# A nanobody against the strand surface of curlin

The binding site on curlin, a protein from Gammaproteobacteria, is made almost entirely of strands. It sets tryptophans and aliphatic side chains among glutamines, arginines and an aspartate, so a binder has to cover greasy surface while accommodating the polar groups beside it.

Target sequence: MKYLNPVLLIMSLLGLPALAQDLASLSELGQGNELELVQRGEGNQAHLWQLGSDNELQLSQSGNDNQIRLMQQGQQQQLRLDQVGDNNWVDAVQLGVGNSAEFYQAGIGNQIWLWQQGMDNQAWISQSGYDNRARAVQLGDGNLASIEQNGSGLSATVIQTGANQQVRVVQTN

Starting nanobody: EVQLVESGGGLVQAGGSLRLSCVASGITLSDNLLAWYRQPPGNERDWVATIYLDVTYYADSVKGRFTVSRDNAKNTLYLQMNSLEPEDTATYYCWDFFHNIWGQGTLVTVSS

Co-folded model of the target and the binder:
């Protein structure tokens, strides 16, 4: 019988009062999953699930009240994320084999939703500014999505339901 | 308040059928990414099915036996489960991904 082993990870708390702490949780099942998480600032939260084998997360949160919820289920999936600023939010699910994602958020209130389901889907999402929203849904194999938002209140949704489709979105205001 | 409420679980003999419902309140399910997950006793929560814009995906273990559908007028997500097997025994959850709302679950027990 296998079961989830939640682990609370607290980073960079030497000599600090226990007020407005960053929080992280990991539920892991399987073999060879890797996690690197760095949290700097206050109130940052990361809720992580790695279910399967050889999945990799490389995450950095710098600032305040940034939030991450990431679920990897399957094998050989990669996600890298760098959050800089306040109240930035990422929700992502990778289901399958070899899906990869790279996210960058700089600013305040930016939001990313990613759902990758299948094999070898790739997503790059970069947000700079205020209250930008990006949604990417990749259902299939080998799809590539790139979303770049520089500004305020920008909204983009990319939907790929097939194979080897490529989309690039650039929004600036 | 936003809620998802599952129902329709119960005890069924192997080979039988059940239909699960997930009723949403406080949000509209149309154009949302919705998924069914299940948690077998003593095990991890495991993906069952996804529906988005009428595109559906199923875990290999349930393909051909389970069908996910949505009735927008009733704001309800369904999971039709046919040809049930003892390994389908689990608590079944619906999930609205974009709003990050899980239901409380409904227990399905399949006896051999």
């Amino acid at each position: 019988m296998k079961y989830l082993n939640p682990v609370l990870l607290i980073m960079s708390l030497l000599g600090l009062p226990a007020l407005a702490q960053d929080l992280a949780s990991l539920s892991e099942l399987g073999q060879g999953n890797e996690l690197e998480l760095v949290q700097r600032g206050e109130g940052n939260q990361a809720h992580l699930w790695q279910l399967g084998s050889d999945n990799e997360l490389q995450l950095s949160q710098s600032g305040n009240d940034n939030q991450i919820r990431l679920m990897q289920q399957g094998q050989q999936q990669q996600l890298r994320l760098d959050q800089v600023g306040d109240n930035n939010w990422v929700d992502a699910v990778q289901l399958g084999v070899g899906n990869s994602a790279e996210f960058y958020q700089a600013g305040i209130g930016n939001q990313i939703w990613l759902w990758q389901q299948g094999m070898d889907n790739q997503a790059w999402i970069s947000q700079s500014g205020y209250d930008n929203r990006a949604r990417a849904v990749q259902l299939g194999d080998g799809n590539l999505a790139s979303i770049e938002q520089n500004g305020s209140g920008l909204s983009a949704t990319v939907i790929q339901t097939g194979a080897n489709q490529q989309v690039r979105v650039v929004q600036t205001n | 308040e936003v809620q998802l409420v599952e129902s329709g679980g119960g005890l069924v003999q192997a080979g039988g059928s059940l239909r699960l419902s997930c009723v949403a309140s406080g949000i509209t399910l149309s154009d949302n990414l919705l998924a069914w997950y299940r948690q077998p006793p003593g095990n991890e929560r495991d993906w069952v099915a996804t529906i988005y814009l009428d595109v559906t995906y199923y875990a290999d273990s349930v393909k051909g036996r389970f069908t996910v559908s949505r009735d927008n007028a009733k704001n309800t997500l369904y999971l039709q489960m046919n040809s049930l097997e003892p390994e389908d025994t689990a608590t079944y959850y619906c999930w609205d991904f974009f709003h990050n709302i899980w239901g409380q679950g409904t227990l399905v027990t399949v006896s051999s």

All structures and binding effects here come from computation and are not experimental findings. Numbering is sequential along each chain, with no antibody scheme applied. Each mutant is compared with the parent, the best design up to that point.

## CDR2 near target Ile159 and Thr161

Tyr52Ile and Val55Ile are introduced together in the binder's CDR2, where Tyr52 packs against target Val137 and Ile159, and Val55 against target Leu139 and Thr161. Predicted binding goes down sharply. No reliable pose emerges, and this mutant alone cannot show which mutation is responsible.

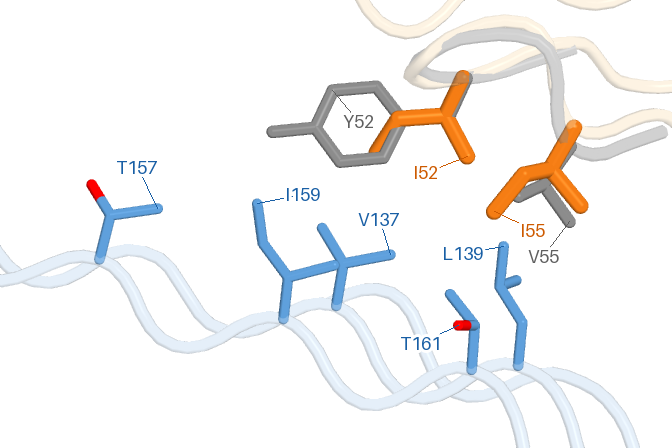
Tyr52Ile and Val55Ile overlaid on the parent's pose near Val137, Leu139, Ile159 and Thr161, with old side chains gray, new ones orange and target residues blue. The close-ups each come from a single predicted structure, whose polar contacts are dashed; the discussion ignores those that don't recur across predictions.

Val55Ile by itself adds one carbon to the side chain lying against target Leu139 and Thr161. Think of it as a predicted upgrade to binding, and the mutant becomes the parent. Ile55 touches only Thr161 in this model, so the contacts do not explain the gain. The result does point to the loss of the Tyr52 ring as the trouble in the double mutant.

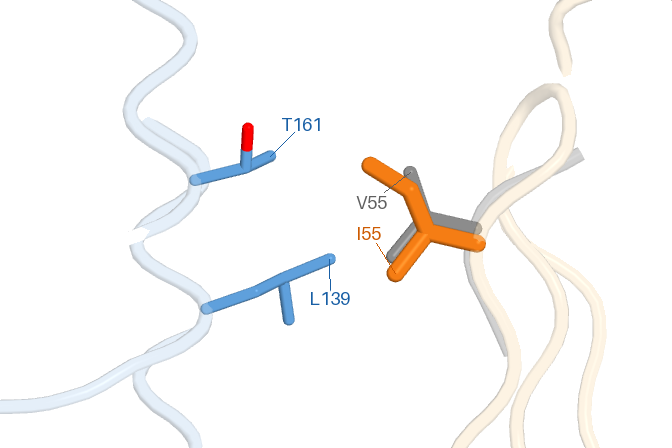
Val55Ile beside target Leu139 and Thr161.

## CDR3 around target Trp113

Phe98Val removes a CDR3 ring that packs on target Trp113, Arg135 and Val137, at a position whose backbone hydrogen-bonds to Trp113. Relative to the parent, it greatly weakens the predicted association. The model cannot place this mutant with confidence, and valine is probably too short to span those residues.

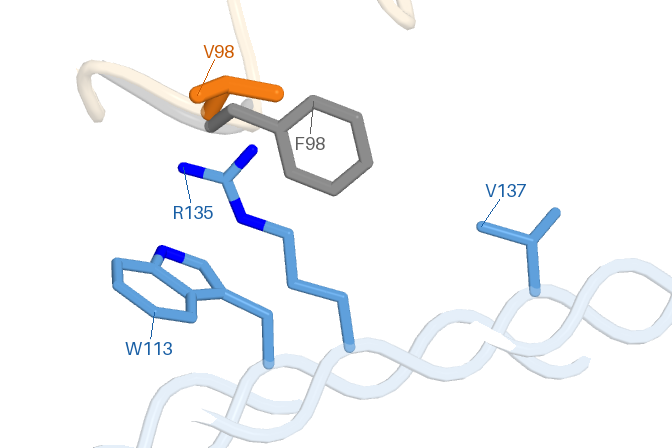
Phe98Val overlaid on the parent's pose, with target Trp113, Arg135 and Val137.

Phe97Met changes the neighboring ring, which rests on target Asp91, Val93, Trp113, Leu114 and Trp115. Modelled binding by this mutant trails the parent's by a wide margin, and no dependable pose is found. Methionine is hydrophobic, but its flexible chain likely makes a poor substitute for a flat ring near two tryptophans.

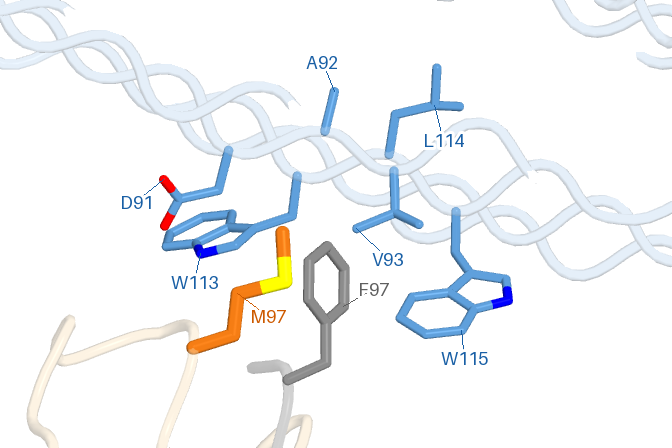
Phe97Met among target Asp91, Ala92, Val93 and Trp113 through Trp115.

Phe98Ala cuts the side chain facing target Trp113, Arg135 and Val137 down to a methyl group. In comparison to the parent, the mutant shows a large loss of predicted affinity. Its placement is uncertain. Alanine can still offer a backbone hydrogen bond, which suggests that the ring's packing is what is missed.

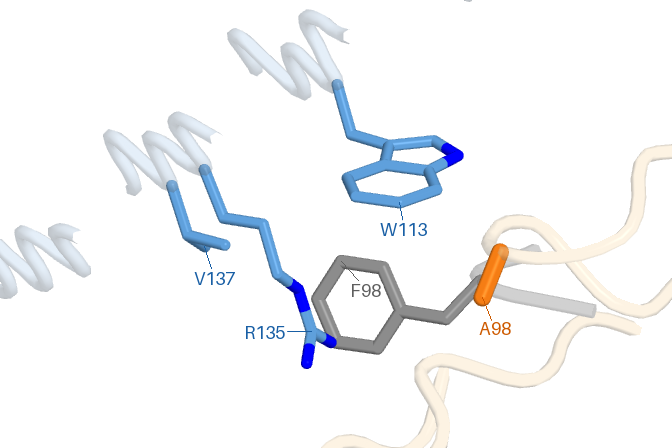
Phe98Ala with target Trp113, Arg135 and Val137.

## Loop positions from target Leu139 across to Arg69

Asn32Glu and Tyr57Arg come as a pair. Asn32 in CDR1 has no steady target contact, while Tyr57 in CDR2 packs on target Gln117 and Leu139 and hydrogen-bonds to the backbone of Leu139 and Gly140. With both mutations, computed binding comes out stronger, and both pass into the parent. Glu32 also makes no steady contact. Arg57 keeps the Gln117 packing and the Leu139 backbone bond, while binder Tyr52 loses a contact with Leu139. Arginine suits exposed backbone carbonyls, but the contacts do not explain the gain, and neither mutation can be credited alone.

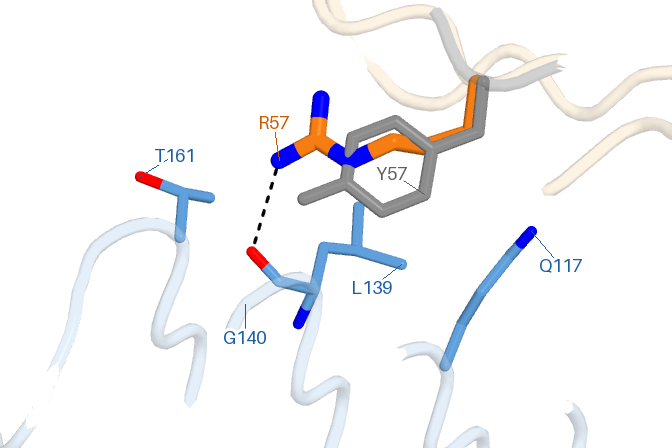
Tyr57Arg with target Gln117, Leu139, Gly140 and Thr161.

Phe97Ile puts a branched aliphatic group in place of the ring on target Asp91, Val93 and Trp113 through Trp115. Predicted binding drops steeply, leaving no trustworthy pose. Together with the methionine result, this suggests that the patch needs an aromatic shape as well as hydrophobicity.

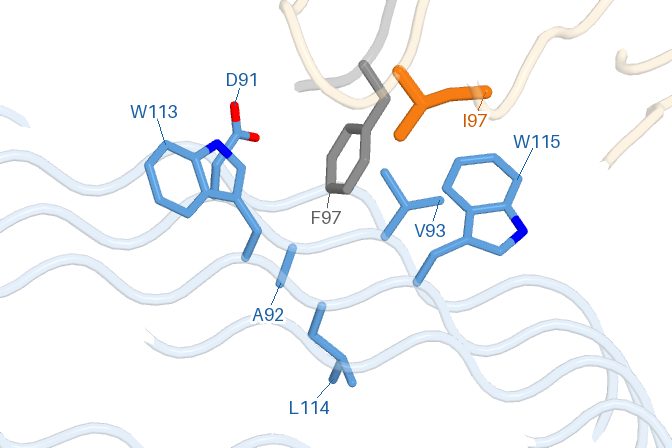
Phe97Ile among target Asp91, Ala92, Val93 and Trp113 through Trp115.

Asn100Trp enlarges a CDR3 residue whose only packing partner in the parent is target Arg69. This counts as an upgrade to modelled binding and is carried forward. Trp100 keeps Arg69 and reaches target Met71 and Asp91, and binder Phe98 picks up a contact with target Val137. The broad indole probably helps by covering surface that asparagine cannot reach, and it is well suited to lying against arginine and methionine.

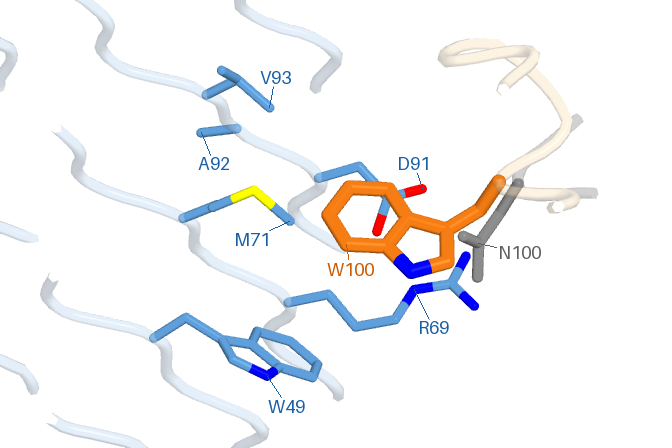
Asn100Trp with target Trp49, Arg69, Met71, Asp91 and Val93.

## Side chains around target Val137 and Leu139

Tyr52Trp and Ile55Leu alter two CDR2 residues, the first touching target Val137, Leu139 and Ile159 and the second Leu139 and Thr161. Relative to the parent, the pair weakens the predicted association. Both new residues keep the same partners, but CDR3 contacts shift: Trp95 loses target Met71, Phe98 loses Val137, and Trp100 gains Val93. The altered shapes may nudge the whole binder, though their effects cannot be separated.

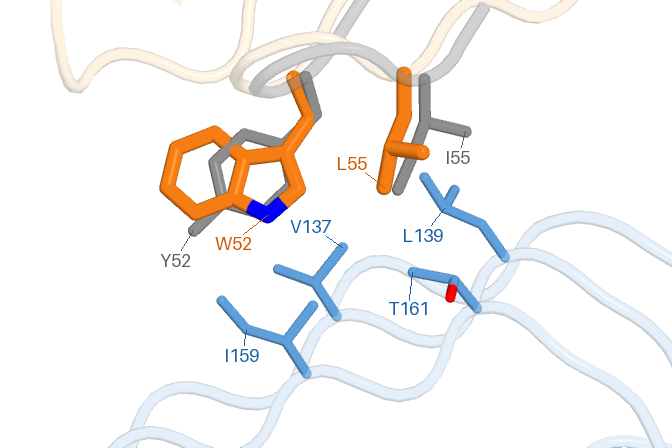
Tyr52Trp and Ile55Leu with target Val137, Leu139, Ile159 and Thr161.

Arg57Gln is combined with Phe98Arg. Arg57 packs on target Gln117 and Leu139 and bonds to the backbone of Leu139 and Thr161, while Phe98 covers target Trp113, Arg135 and Val137. Predicted binding by this mutant falls far behind the parent's. Gln57 packs and hydrogen-bonds with Gln117 but loses the backbone bonds. Arg98 packs only on Trp113 and brings a positive charge close to Arg135. In the framework, the hydrogen bond to target Gln73 passes from Asp46 to Tyr37. Charge repulsion and lost bonds may both contribute.

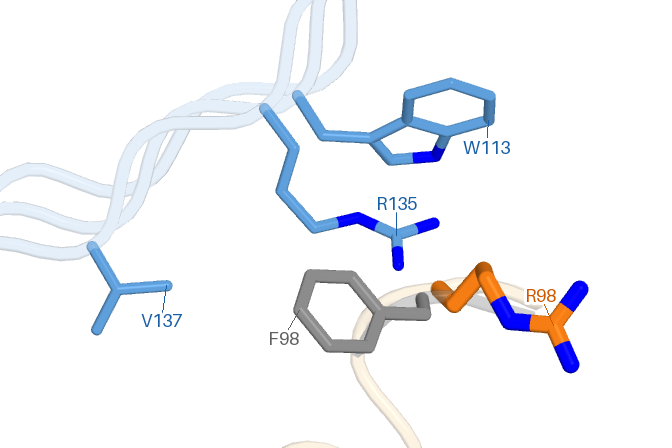
Phe98Arg with target Trp113, Arg135 and Val137.

Phe98Val is tried again, now in the parent carrying Glu32, Arg57 and Trp100, where the ring still meets target Trp113, Arg135 and Val137. Compared with that parent, the mutant shows a large loss of computed affinity. This time there is a pose, in which Val98 only grazes Trp113 and Arg135 and lacks the backbone bond, supporting the idea that valine is too short.

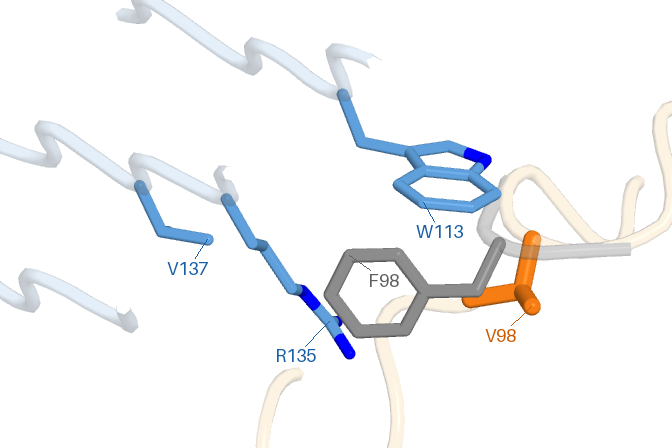
Phe98Val in the updated parent, with target Trp113, Arg135 and Val137.

Leu33Lys places a charge in CDR1 where leucine packs on target Trp115 and Val137. With it, predicted binding comes out much weaker than the parent's. No convincing pose results, plausibly because burying an ammonium group on this nonpolar patch is costly.

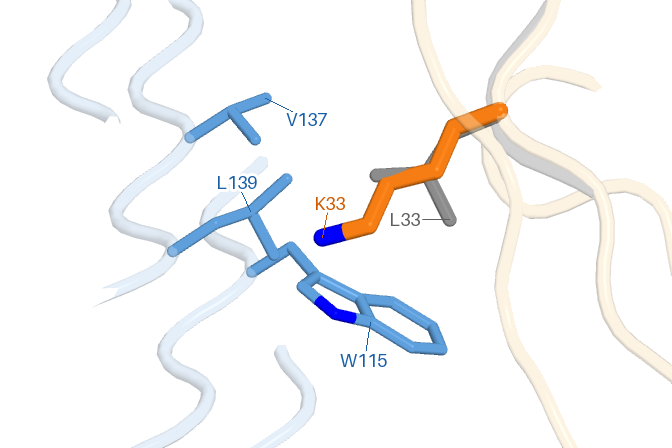
Leu33Lys overlaid on the parent's pose, with target Trp115, Val137 and Leu139.

Phe98Leu offers a sizeable aliphatic replacement for the ring on target Trp113, Arg135 and Val137. Modelled binding goes down, though less than with valine or alanine. Leu98 keeps the backbone bond and the packing on Trp113 and Arg135, but misses Val137. It appears to supply only part of the ring's reach.

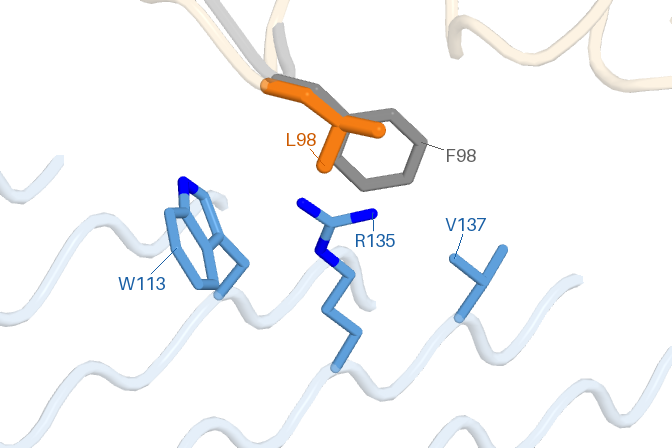
Phe98Leu with target Trp113, Arg135 and Val137.

## The flanks at target Thr161 and Arg69

Ile55Phe and Trp100His change opposite sides of the interface, where Ile55 touches target Leu139 and Thr161 and Trp100 touches target Arg69, Met71 and Asp91. Think of the pair as a major downgrade to predicted binding. Phe55 retains only Thr161. His100 packs and hydrogen-bonds with Arg69 but reaches neither Met71 nor Asp91, and binder Trp95 also loses Met71. Reduced coverage is a plausible cause, but neither mutation is tested alone.

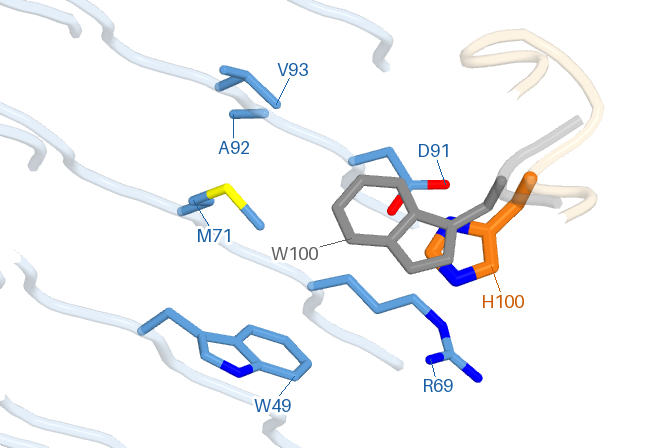
Trp100His with target Trp49, Arg69, Met71, Asp91 and Val93.

Ile55Thr puts a smaller, hydroxyl-bearing residue where isoleucine meets target Leu139 and Thr161. Relative to the parent, the predicted association is about unchanged, and Ile55 stays. Thr55 touches only Leu139, while the backbone of binder Trp47 gains a hydrogen bond to target Gln73. The position seems to tolerate some polarity, although the contacts do not explain why threonine matches isoleucine when valine falls short.

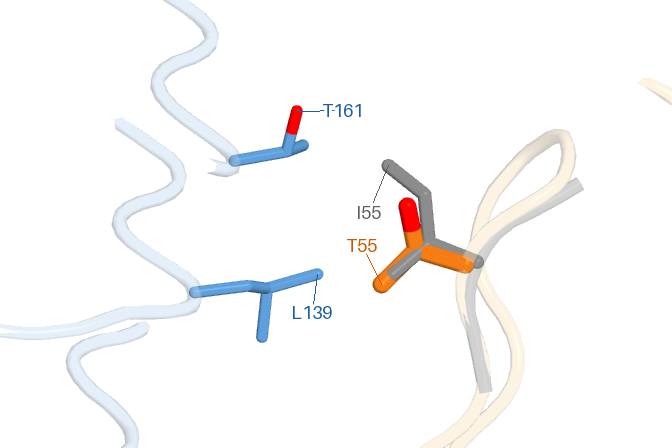
Ile55Thr beside target Leu139 and Thr161.

## What the curlin surface asks of a binder

The best design carries Asn32Glu, Val55Ile, Tyr57Arg and Asn100Trp. It is predicted to bind far better than the starting nanobody, with a confidently modelled interface.

Final sequence: EVQLVESGGGLVQAGGSLRLSCVASGITLSDELLAWYRQPPGNERDWVATIYLDITRYADSVKGRFTVSRDNAKNTLYLQMNSLEPEDTATYYCWDFFHWIWGQGTLVTVSS

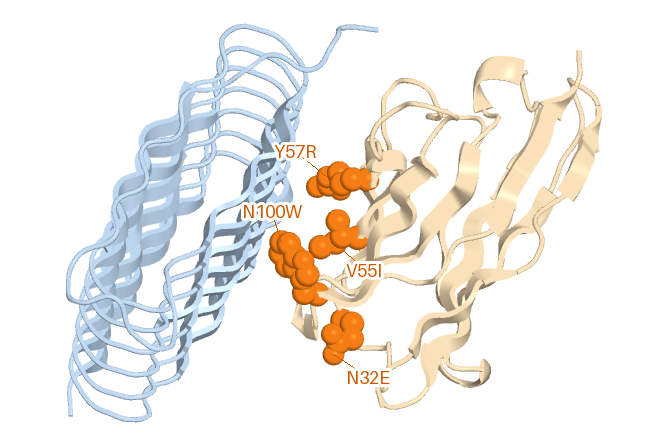
The final complex, with curlin pale blue, the nanobody pale orange and side chains that differ from the start as orange spheres.

The predictions favor aromatic CDR3 side chains: Phe97 over target Val93, Trp113 and Trp115, Phe98 across target Trp113, Arg135 and Val137, and Trp100 against target Arg69, Met71 and Asp91. They also favor nonpolar Leu33 on target Trp115 and Val137, and keeping Tyr52 on target Val137, Leu139 and Ile159. Binder position 55 does well with isoleucine or threonine. Arg57, which bonds to the target backbone, is favored as a pair with Glu32. Binder Tyr37, Asp46, Trp47, Thr50 and Trp95 also contact the target, but their importance is untested.

The changes to avoid, according to the predictions, are aliphatic replacements for either CDR3 phenylalanine, lysine at position 33, and probably isoleucine at 52 or a positive charge facing target Arg135.